Researcher: The target is bacterial ribose 5-phosphate isomerase B: MRTVLLASDHAGFEMKKTLLAHLESRGFDVVDHGTHSTESCDYPVLAHKLCEAVKHTGCTGILICGTGIGVSITANRHAEIRAALCFTELHARLARRHNNANVLCLGARMTGTELAGAIVDAFLETRFEGGRHQRRLDMIQQRT

The starting nanobody, numbered sequentially like the target, is: EVQLVESGGGLVQAGGSLRLSCVASGIDFSFNYAAWYRQPPGNERDWVATILRGRLTYADSVKGRFTVSRDNAKNTLYLQMNSLEPEDTATYYCWDLVELIWGQGTLVTVSS

Predicted structure:
């Protein structure tokens, strides 16, 4: 049973609940790091928490906010995280194949429920290709 | 609200055994998603073992010697450490994935 880590701010709360059910129906074990209501909250707090959990477990993470942009920016502050903001299944497949993305970011106000499920499925089922792509990932980590 | 408290550390001779405990404060807490880490003197924290909803995994350096278990009725996670070696000397921490919290650590010293 594969474990997936899930978090959102208040704008992503309803999509997170839908995706939690979607993931469980596909046999995934899901850990929900919040938020747990529609009460306003700060997306960077949730994004940082999820990224620490990904670092320590190696599990795939999913972050949702209104546009997905803020959680993507926040997540990519972590050296261990390769967060990909995806609007299509092709984004999700290529982020996995080429960039070994370990965190998927979604915008709840920008993505319909059925498309969000399809993006999540594509992200979770697609493998990293390695090879020349690994060399380029190593260069991302080699900052001055 | 939730706190983790490790105990059971101490001084032990090489070849000996210790059982570490991690007790969680809070009603209805359970260790479904947890890990043990250790921090050798002067080094970074190293992963020791993980439980993810019943699936146990271990670092190669401890496999076969260390065993994780839990007692849900007591909100306690255990690390049984057998055949201890001086290289196992470290402060041992439990960590919970759901609450993203660490315990305070318990020191294990293994003498030659």
């Amino acid at each position: 049973m594969r474990t997936v880590l899930l978090a959102s701010d208040h704008a992503g709360f309803e999509m997170k609940k839908t995706l939690l059910a979607h993931l469980e129906s596909r046999g995934f074990d899901v850990v929900d790091h919040g938020t747990h209501s529609t009460e306003s909250c700060d997306y960077p707090v949730l994004a940082h928490k999820l990224c620490e959990a990904v670092k320590h477990t190696g599990c795939t993470g999913i972050l949702i906010c209104g546009t997905g942009i803020g959680v993507s920016i926040t997540a990519n502050r972590h050296a261990e995280i390769r967060a990909a903001l995806c609007f299509t299944e092709l984004h999700a497949r290529l982020a996995r194949r080429h960039n070994n993305a370990n965190v998927l970011c979604l915008g709840a106000r920008m993505t319909g429920t059925e498309l969000a499920g399809a993006i999540v499925d594509a992200f979770l089922e697609t493998r990293f290709e390695g090879g020349r792509h690994q060399r380029r990932l190593d260069m991302i980590q080699q900052r001055t | 609200e939730v706190q983790l408290v490790e105990s059971g550390g101490g001084l032990v001779q090489a070849g000996g055994s210790l059982r570490l405990s991690c007790v969680a404060s809070g009603i209805d807490f359970s260790f479904n998603y947890a890990a043990w880490y250790r921090q050798p003197p002067g080094n970074e924290r190293d992963w020791v073992a993980t439980i993810l909803r019943g699936r146990l995994t271990y670092a190669d350096s401890v496999k076969g010697r260390f065993t994780v278990s839990r007692d849900n009725a007591k909100n306690t996670l255990y690390l049984q450490m057998n055949s201890l070696e001086p290289e196992d000397t470290a402060t041992y921490y439990c960590w919970d994935l759901v609450e993203l919290i660490w315990g305070q650590g318990t020191l294990v010293t293994v003498s030659s």

Modeller: All structures and outcomes here are computed predictions about the interface, and no experiment supports them.

Researcher: The first mutant has Phe29Ser and Phe31Val in the binder's CDR1 loop, plus Leu97Val in CDR3. How does it compare with the start?

Modeller: It scores far above it and becomes the template, the design that further swaps build on. Binder Leu97 lies against target Leu5, His33, Ala53 and Thr57, whereas the shorter valine keeps only Thr57. Binder Val98 gains a backbone hydrogen bond to target His33, and binder Leu52 meets target Thr3, while binder Trp95 and Leu100 lose target Thr57 and His33, respectively. The smaller side chain may let CDR3 settle more comfortably. Positions 29 and 31 make no lasting contact before or after, but their swaps could still contribute.

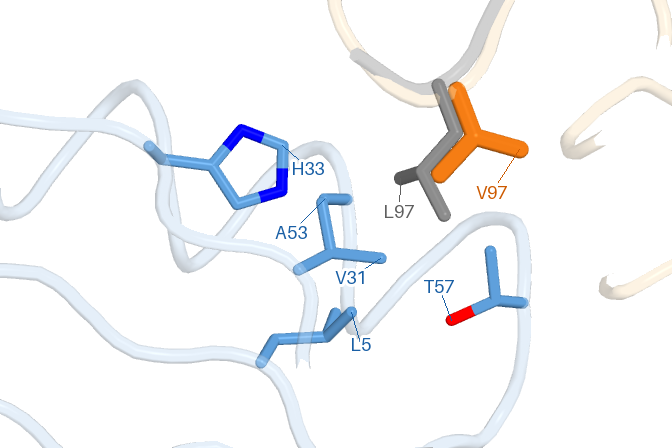
Leu97Val near target Leu5, His33, Ala53 and Thr57, with the old side chain gray, the new one orange and target residues blue. In every panel, a dashed line is a polar contact in that particular model; the text goes by what most predictions agree on, which may be fewer bonds.

Researcher: What does Trp95Asn do, in the binder's CDR3?

Modeller: That mutant scores far below the template, so tryptophan stays. Its broad ring rests against His56 on a target helix, and with asparagine the binder has no reliably predicted placement. A small polar amide probably cannot replace that aromatic surface.

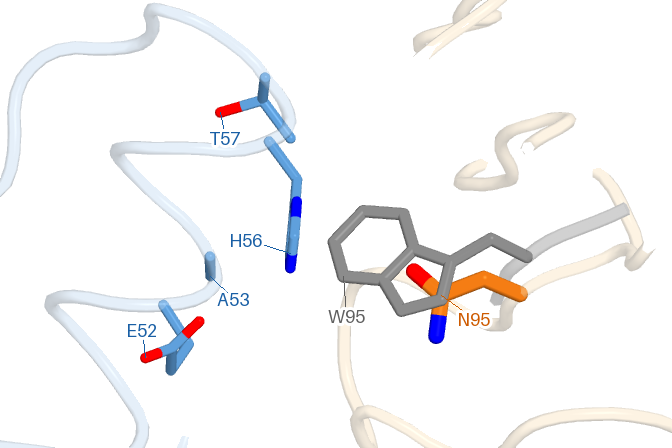
Trp95Asn beside target Glu52, Ala53, His56 and Thr57.

Researcher: Suppose the binder takes Ser30Asn in CDR1 and regains its original leucine through Val97Leu.

Modeller: The pair scores far below the template and is dropped. Neither serine nor asparagine at 30 holds a contact with the target. Leucine adds target His33 and Ala53 to the Thr57 contact, and binder Trp95 also reaches Thr57. Extra contacts evidently need not mean a better fit, though either swap could be responsible.

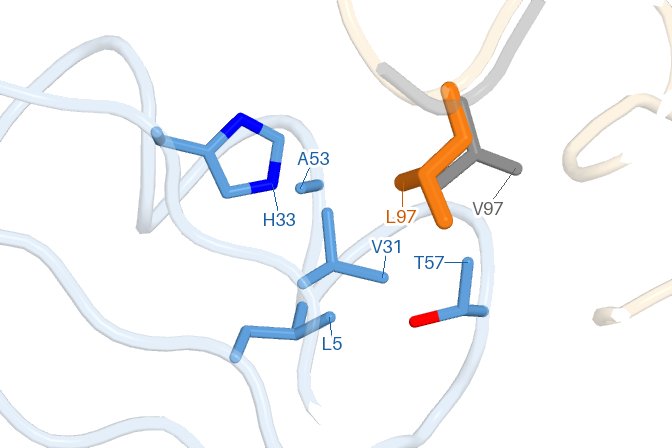
Val97Leu among target Leu5, His33, Ala53 and Thr57.

Researcher: And if Val97Leu comes with Val31Phe in CDR1 instead?

Modeller: Again the mutant scores far below the template, and both valines remain. Position 31 still has no stable partner. Leucine recovers target Leu5, His33 and Ala53, and binder Trp95 and Leu100 resume their starting contacts. Gone are the hydrogen bond from binder Val98 to target His33 and the contact of binder Leu52 with target Thr3. The interface seems to slip back to its original arrangement.

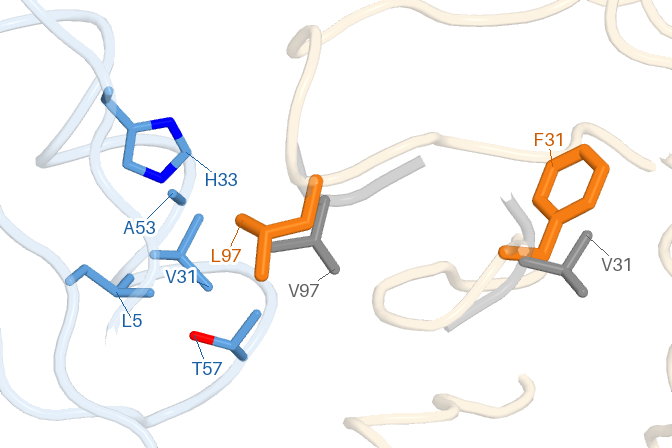
Val97Leu and Val31Phe, with target Leu5, His33, Ala53 and Thr57.

Researcher: Further along the binder's CDR3, how does Leu100Val fare?

Modeller: It scores above the template and replaces it. Leucine touches Lys49 and Ala53 on the target helix, while valine touches Lys49 and Glu52. Binder Trp95 now gains target Ala53 and Thr57, although binder Leu52 loosens from target Thr3. My inference is that trimming this side chain lets the tryptophan lie more fully along the helix.

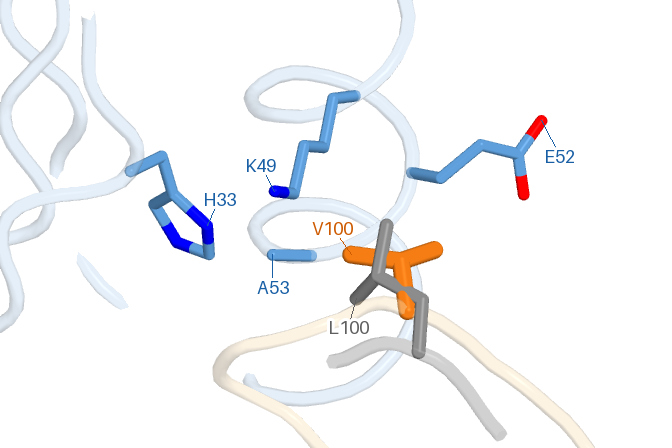
Leu100Val beside target His33, Lys49, Glu52 and Ala53.

Researcher: With Val100 in place, what comes of Val97Thr in the same loop?

Modeller: Threonine scores far below valine, which is kept. Both touch target Thr57, but in the mutant binder Trp95 loses its own contact with that residue. The two side chains have nearly the same shape, with a hydroxyl replacing a methyl, so this spot appears to prefer a nonpolar group.

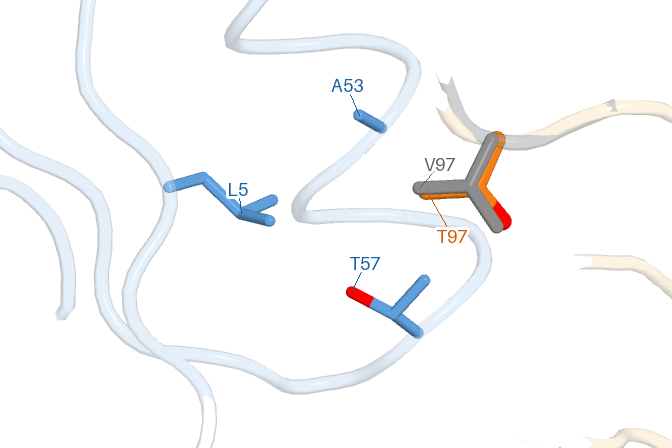
Val97Thr near target Leu5, Ala53 and Thr57.

Researcher: What about restoring both CDR3 leucines, with Val97Leu and Val100Leu?

Modeller: Together they score far below the template, so neither returns. Binder Leu97 extends beyond target Thr57 to Leu5, His33 and Ala53. Binder Leu100 keeps target Lys49 but trades Glu52 for His33 and Ala53. Both longer side chains thus reach the same patch, where they may hold the loop in a less favorable position.

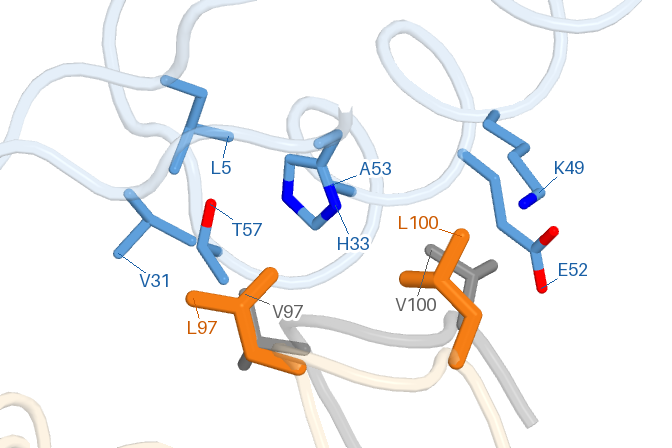
Val97Leu and Val100Leu, with target Leu5, His33, Lys49, Glu52, Ala53 and Thr57.

Researcher: The next mutant combines Arg53Lys in the binder's CDR2 with Val97Gly and Val98His in CDR3. Where does it land?

Modeller: It scores far below the template and is set aside. In the template, binder Arg53 forms a salt bridge with target Asp29, Val97 touches target Thr57, and Val98 makes its backbone bond to target His33. The mutant yields no trustworthy arrangement to compare. Glycine may remove packing and slacken the loop, but the blame cannot be assigned to one swap.

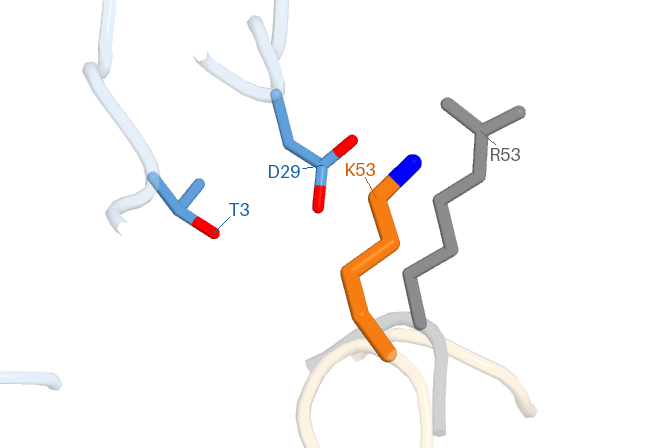
Arg53Lys near target Thr3 and Asp29.

Researcher: How does the binder respond to Leu52Phe in CDR2?

Modeller: This single swap scores far below the template, so leucine stays. Leucine only grazes target Thr3, Thr57 and Cys59, while phenylalanine presses against them. Those contacts alone do not explain the drop, though a rigid ring may be too bulky for the space.

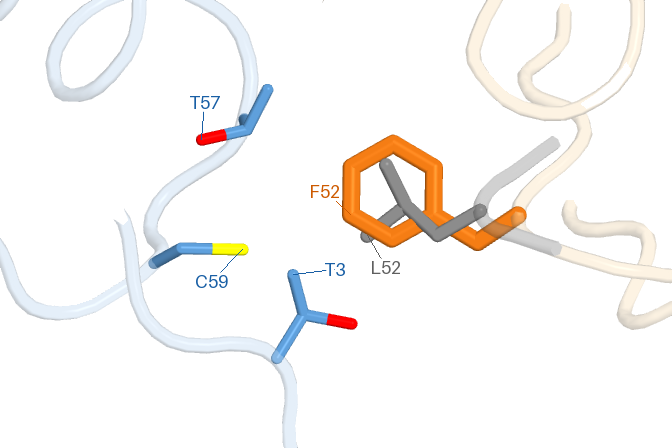
Leu52Phe facing target Thr3, Thr57 and Cys59.

Researcher: And Tyr33Trp, in the binder's CDR1?

Modeller: It scores below the template and is not kept. Tyrosine lies against Asp29 and Val31 on a target strand and hydrogen bonds to that aspartate. Tryptophan keeps target Val31 and picks up Thr3, but loses Asp29. The larger ring apparently does not make up for the missing hydroxyl.

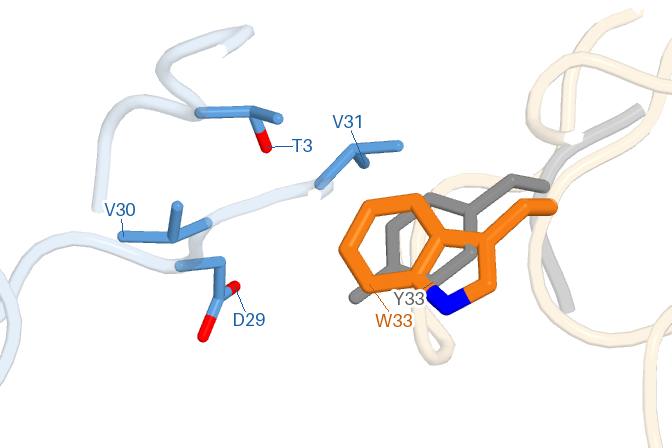
Tyr33Trp beside target Thr3, Asp29, Val30 and Val31.

Researcher: What happens when the binder carries Tyr33Ile together with Leu52Phe?

Modeller: The mutant scores far below the template, which stands. Isoleucine has no persistent contact, giving up tyrosine's hold on target Asp29 and Val31. Phenylalanine again meets target Thr3, Thr57 and Cys59, and binder Val97 loses Thr57. Since Leu52Phe is very costly alone, isoleucine's share is uncertain.

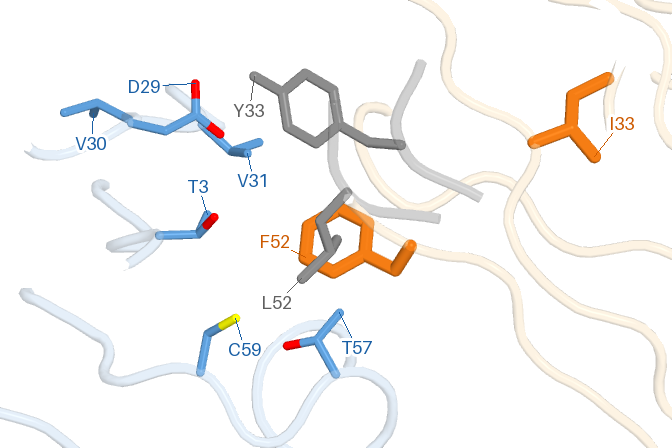
Leu52Phe and Tyr33Ile, with target Thr3, Asp29, Val31, Thr57 and Cys59.

Researcher: How about Arg55Phe in the binder's CDR2 with Val97Tyr in CDR3?

Modeller: That combination scores far below the template, and neither swap is retained. Binder Arg55 just brushes target Met1, and Val97 sits against target Thr57. With the two aromatics, the predictions give no dependable binding position. Tyrosine may be too large at 97, in keeping with the leucine mutants, but its effect is not isolated.

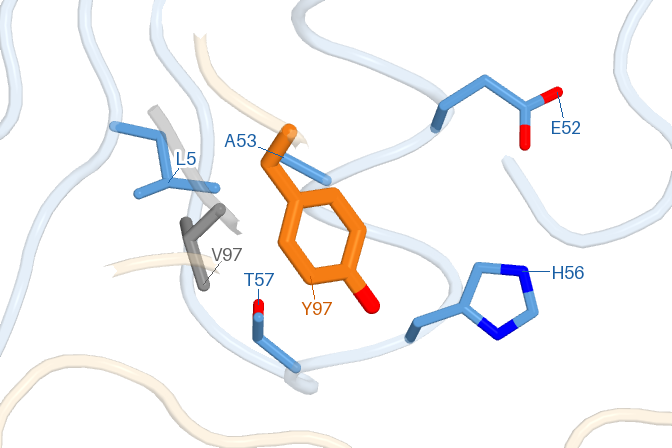
Val97Tyr near target Leu5, Glu52, Ala53, His56 and Thr57.

Researcher: Within the binder's CDR3, what do Trp95Leu and Val98Tyr give?

Modeller: They score far below the template and are discarded. Binder Trp95 spans target Ala53, His56 and Thr57, and Val98 bonds to target His33, whereas the mutant cannot be placed with confidence. Losing the broad ring is a plausible cause, as with Trp95Asn, although tyrosine could also disturb the loop.

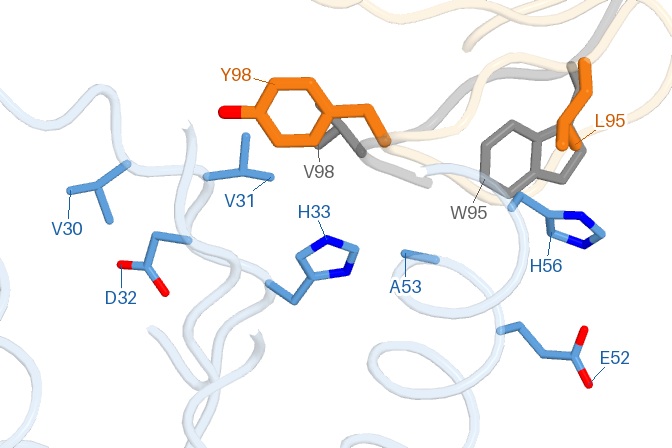
Val98Tyr and Trp95Leu, with target Val31, Asp32, His33, Ala53 and His56.

Researcher: What is the result of Asp28Gly in the binder's CDR1 and Gly54Asp in CDR2?

Modeller: This mutant scores above the template, and both swaps carry forward. Neither position engages the target consistently, before or after, so contacts do not explain the gain. Moving a glycine and a negative charge might alter loop shape or longer-range electrostatics.

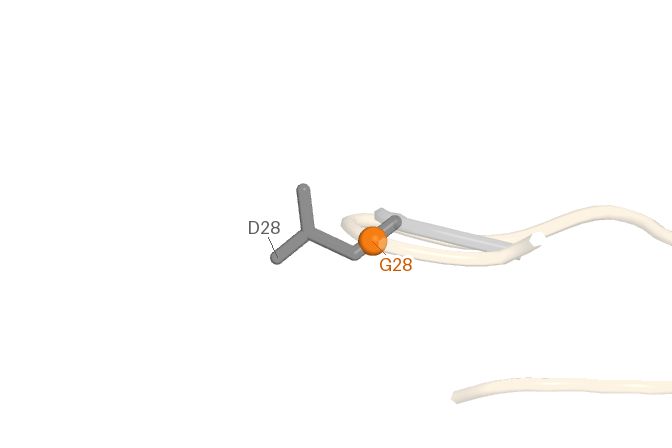
Asp28Gly, with no target residue close enough to be drawn.

Researcher: And Arg53Lys by itself, in the binder's CDR2?

Modeller: It scores about level with the template, which keeps arginine. Lysine preserves the salt bridge to target Asp29, though not arginine's packing against it. The positive charge seems to be what counts, which suggests that the earlier mutant containing this swap suffers mainly from its CDR3 changes.

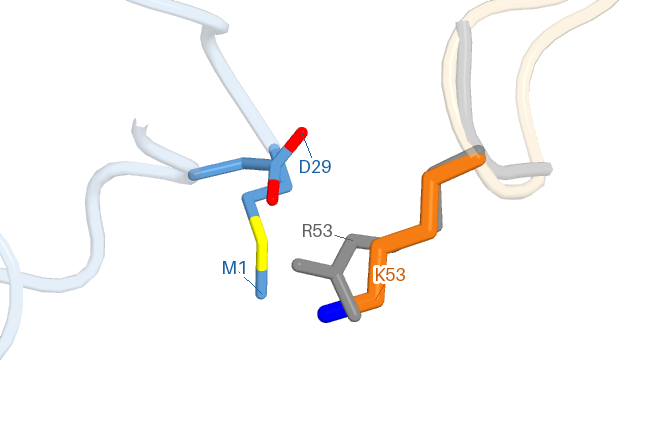
Arg53Lys beside target Met1 and Asp29.

Researcher: Which design is best overall?

Modeller: The current template, carrying Asp28Gly, Phe29Ser, Phe31Val, Gly54Asp, Leu97Val and Leu100Val. It scores far above the start, and its interface is confidently predicted. Its sequence is: EVQLVESGGGLVQAGGSLRLSCVASGIGSSVNYAAWYRQPPGNERDWVATILRDRLTYADSVKGRFTVSRDNAKNTLYLQMNSLEPEDTATYYCWDVVEVIWGQGTLVTVSS

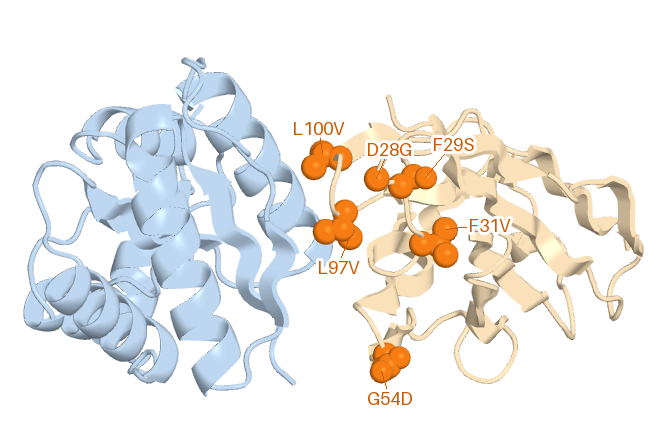
The whole final complex, with the target pale blue, the binder pale orange and side chains that differ from the start as orange spheres.

Researcher: So what does this target want from a binder?

Modeller: Along the target helix, the predictions favor a broad aromatic accompanied by compact nonpolar side chains. Binder Trp95 covers target Ala53, His56 and Thr57, Val97 meets target Thr57, and Val100 meets target Lys49 and Glu52. Binder framework residues Tyr37 and Trp102 also engage target His56, and binder Glu99 forms a salt bridge with target Lys49, though no swap tests those positions.

On the target's strands and loops, Asp29 is best served by the hydrogen bond from binder Tyr33, alongside either arginine or lysine at binder position 53. Binder Val98 supplies a backbone bond to target His33, and in the final design binder Arg55 hydrogen bonds to target Thr3 and the Met1 backbone.

In the binder, the predictions disfavor shrinking Trp95, replacing Tyr33, enlarging Leu52 to phenylalanine, lengthening Val100 or making Val97 polar. Larger residues or glycine at 97 also look unfavorable, although they appear only alongside other swaps. Overall, the predictions favor a compact fit around the tryptophan over bulk that merely adds contacts.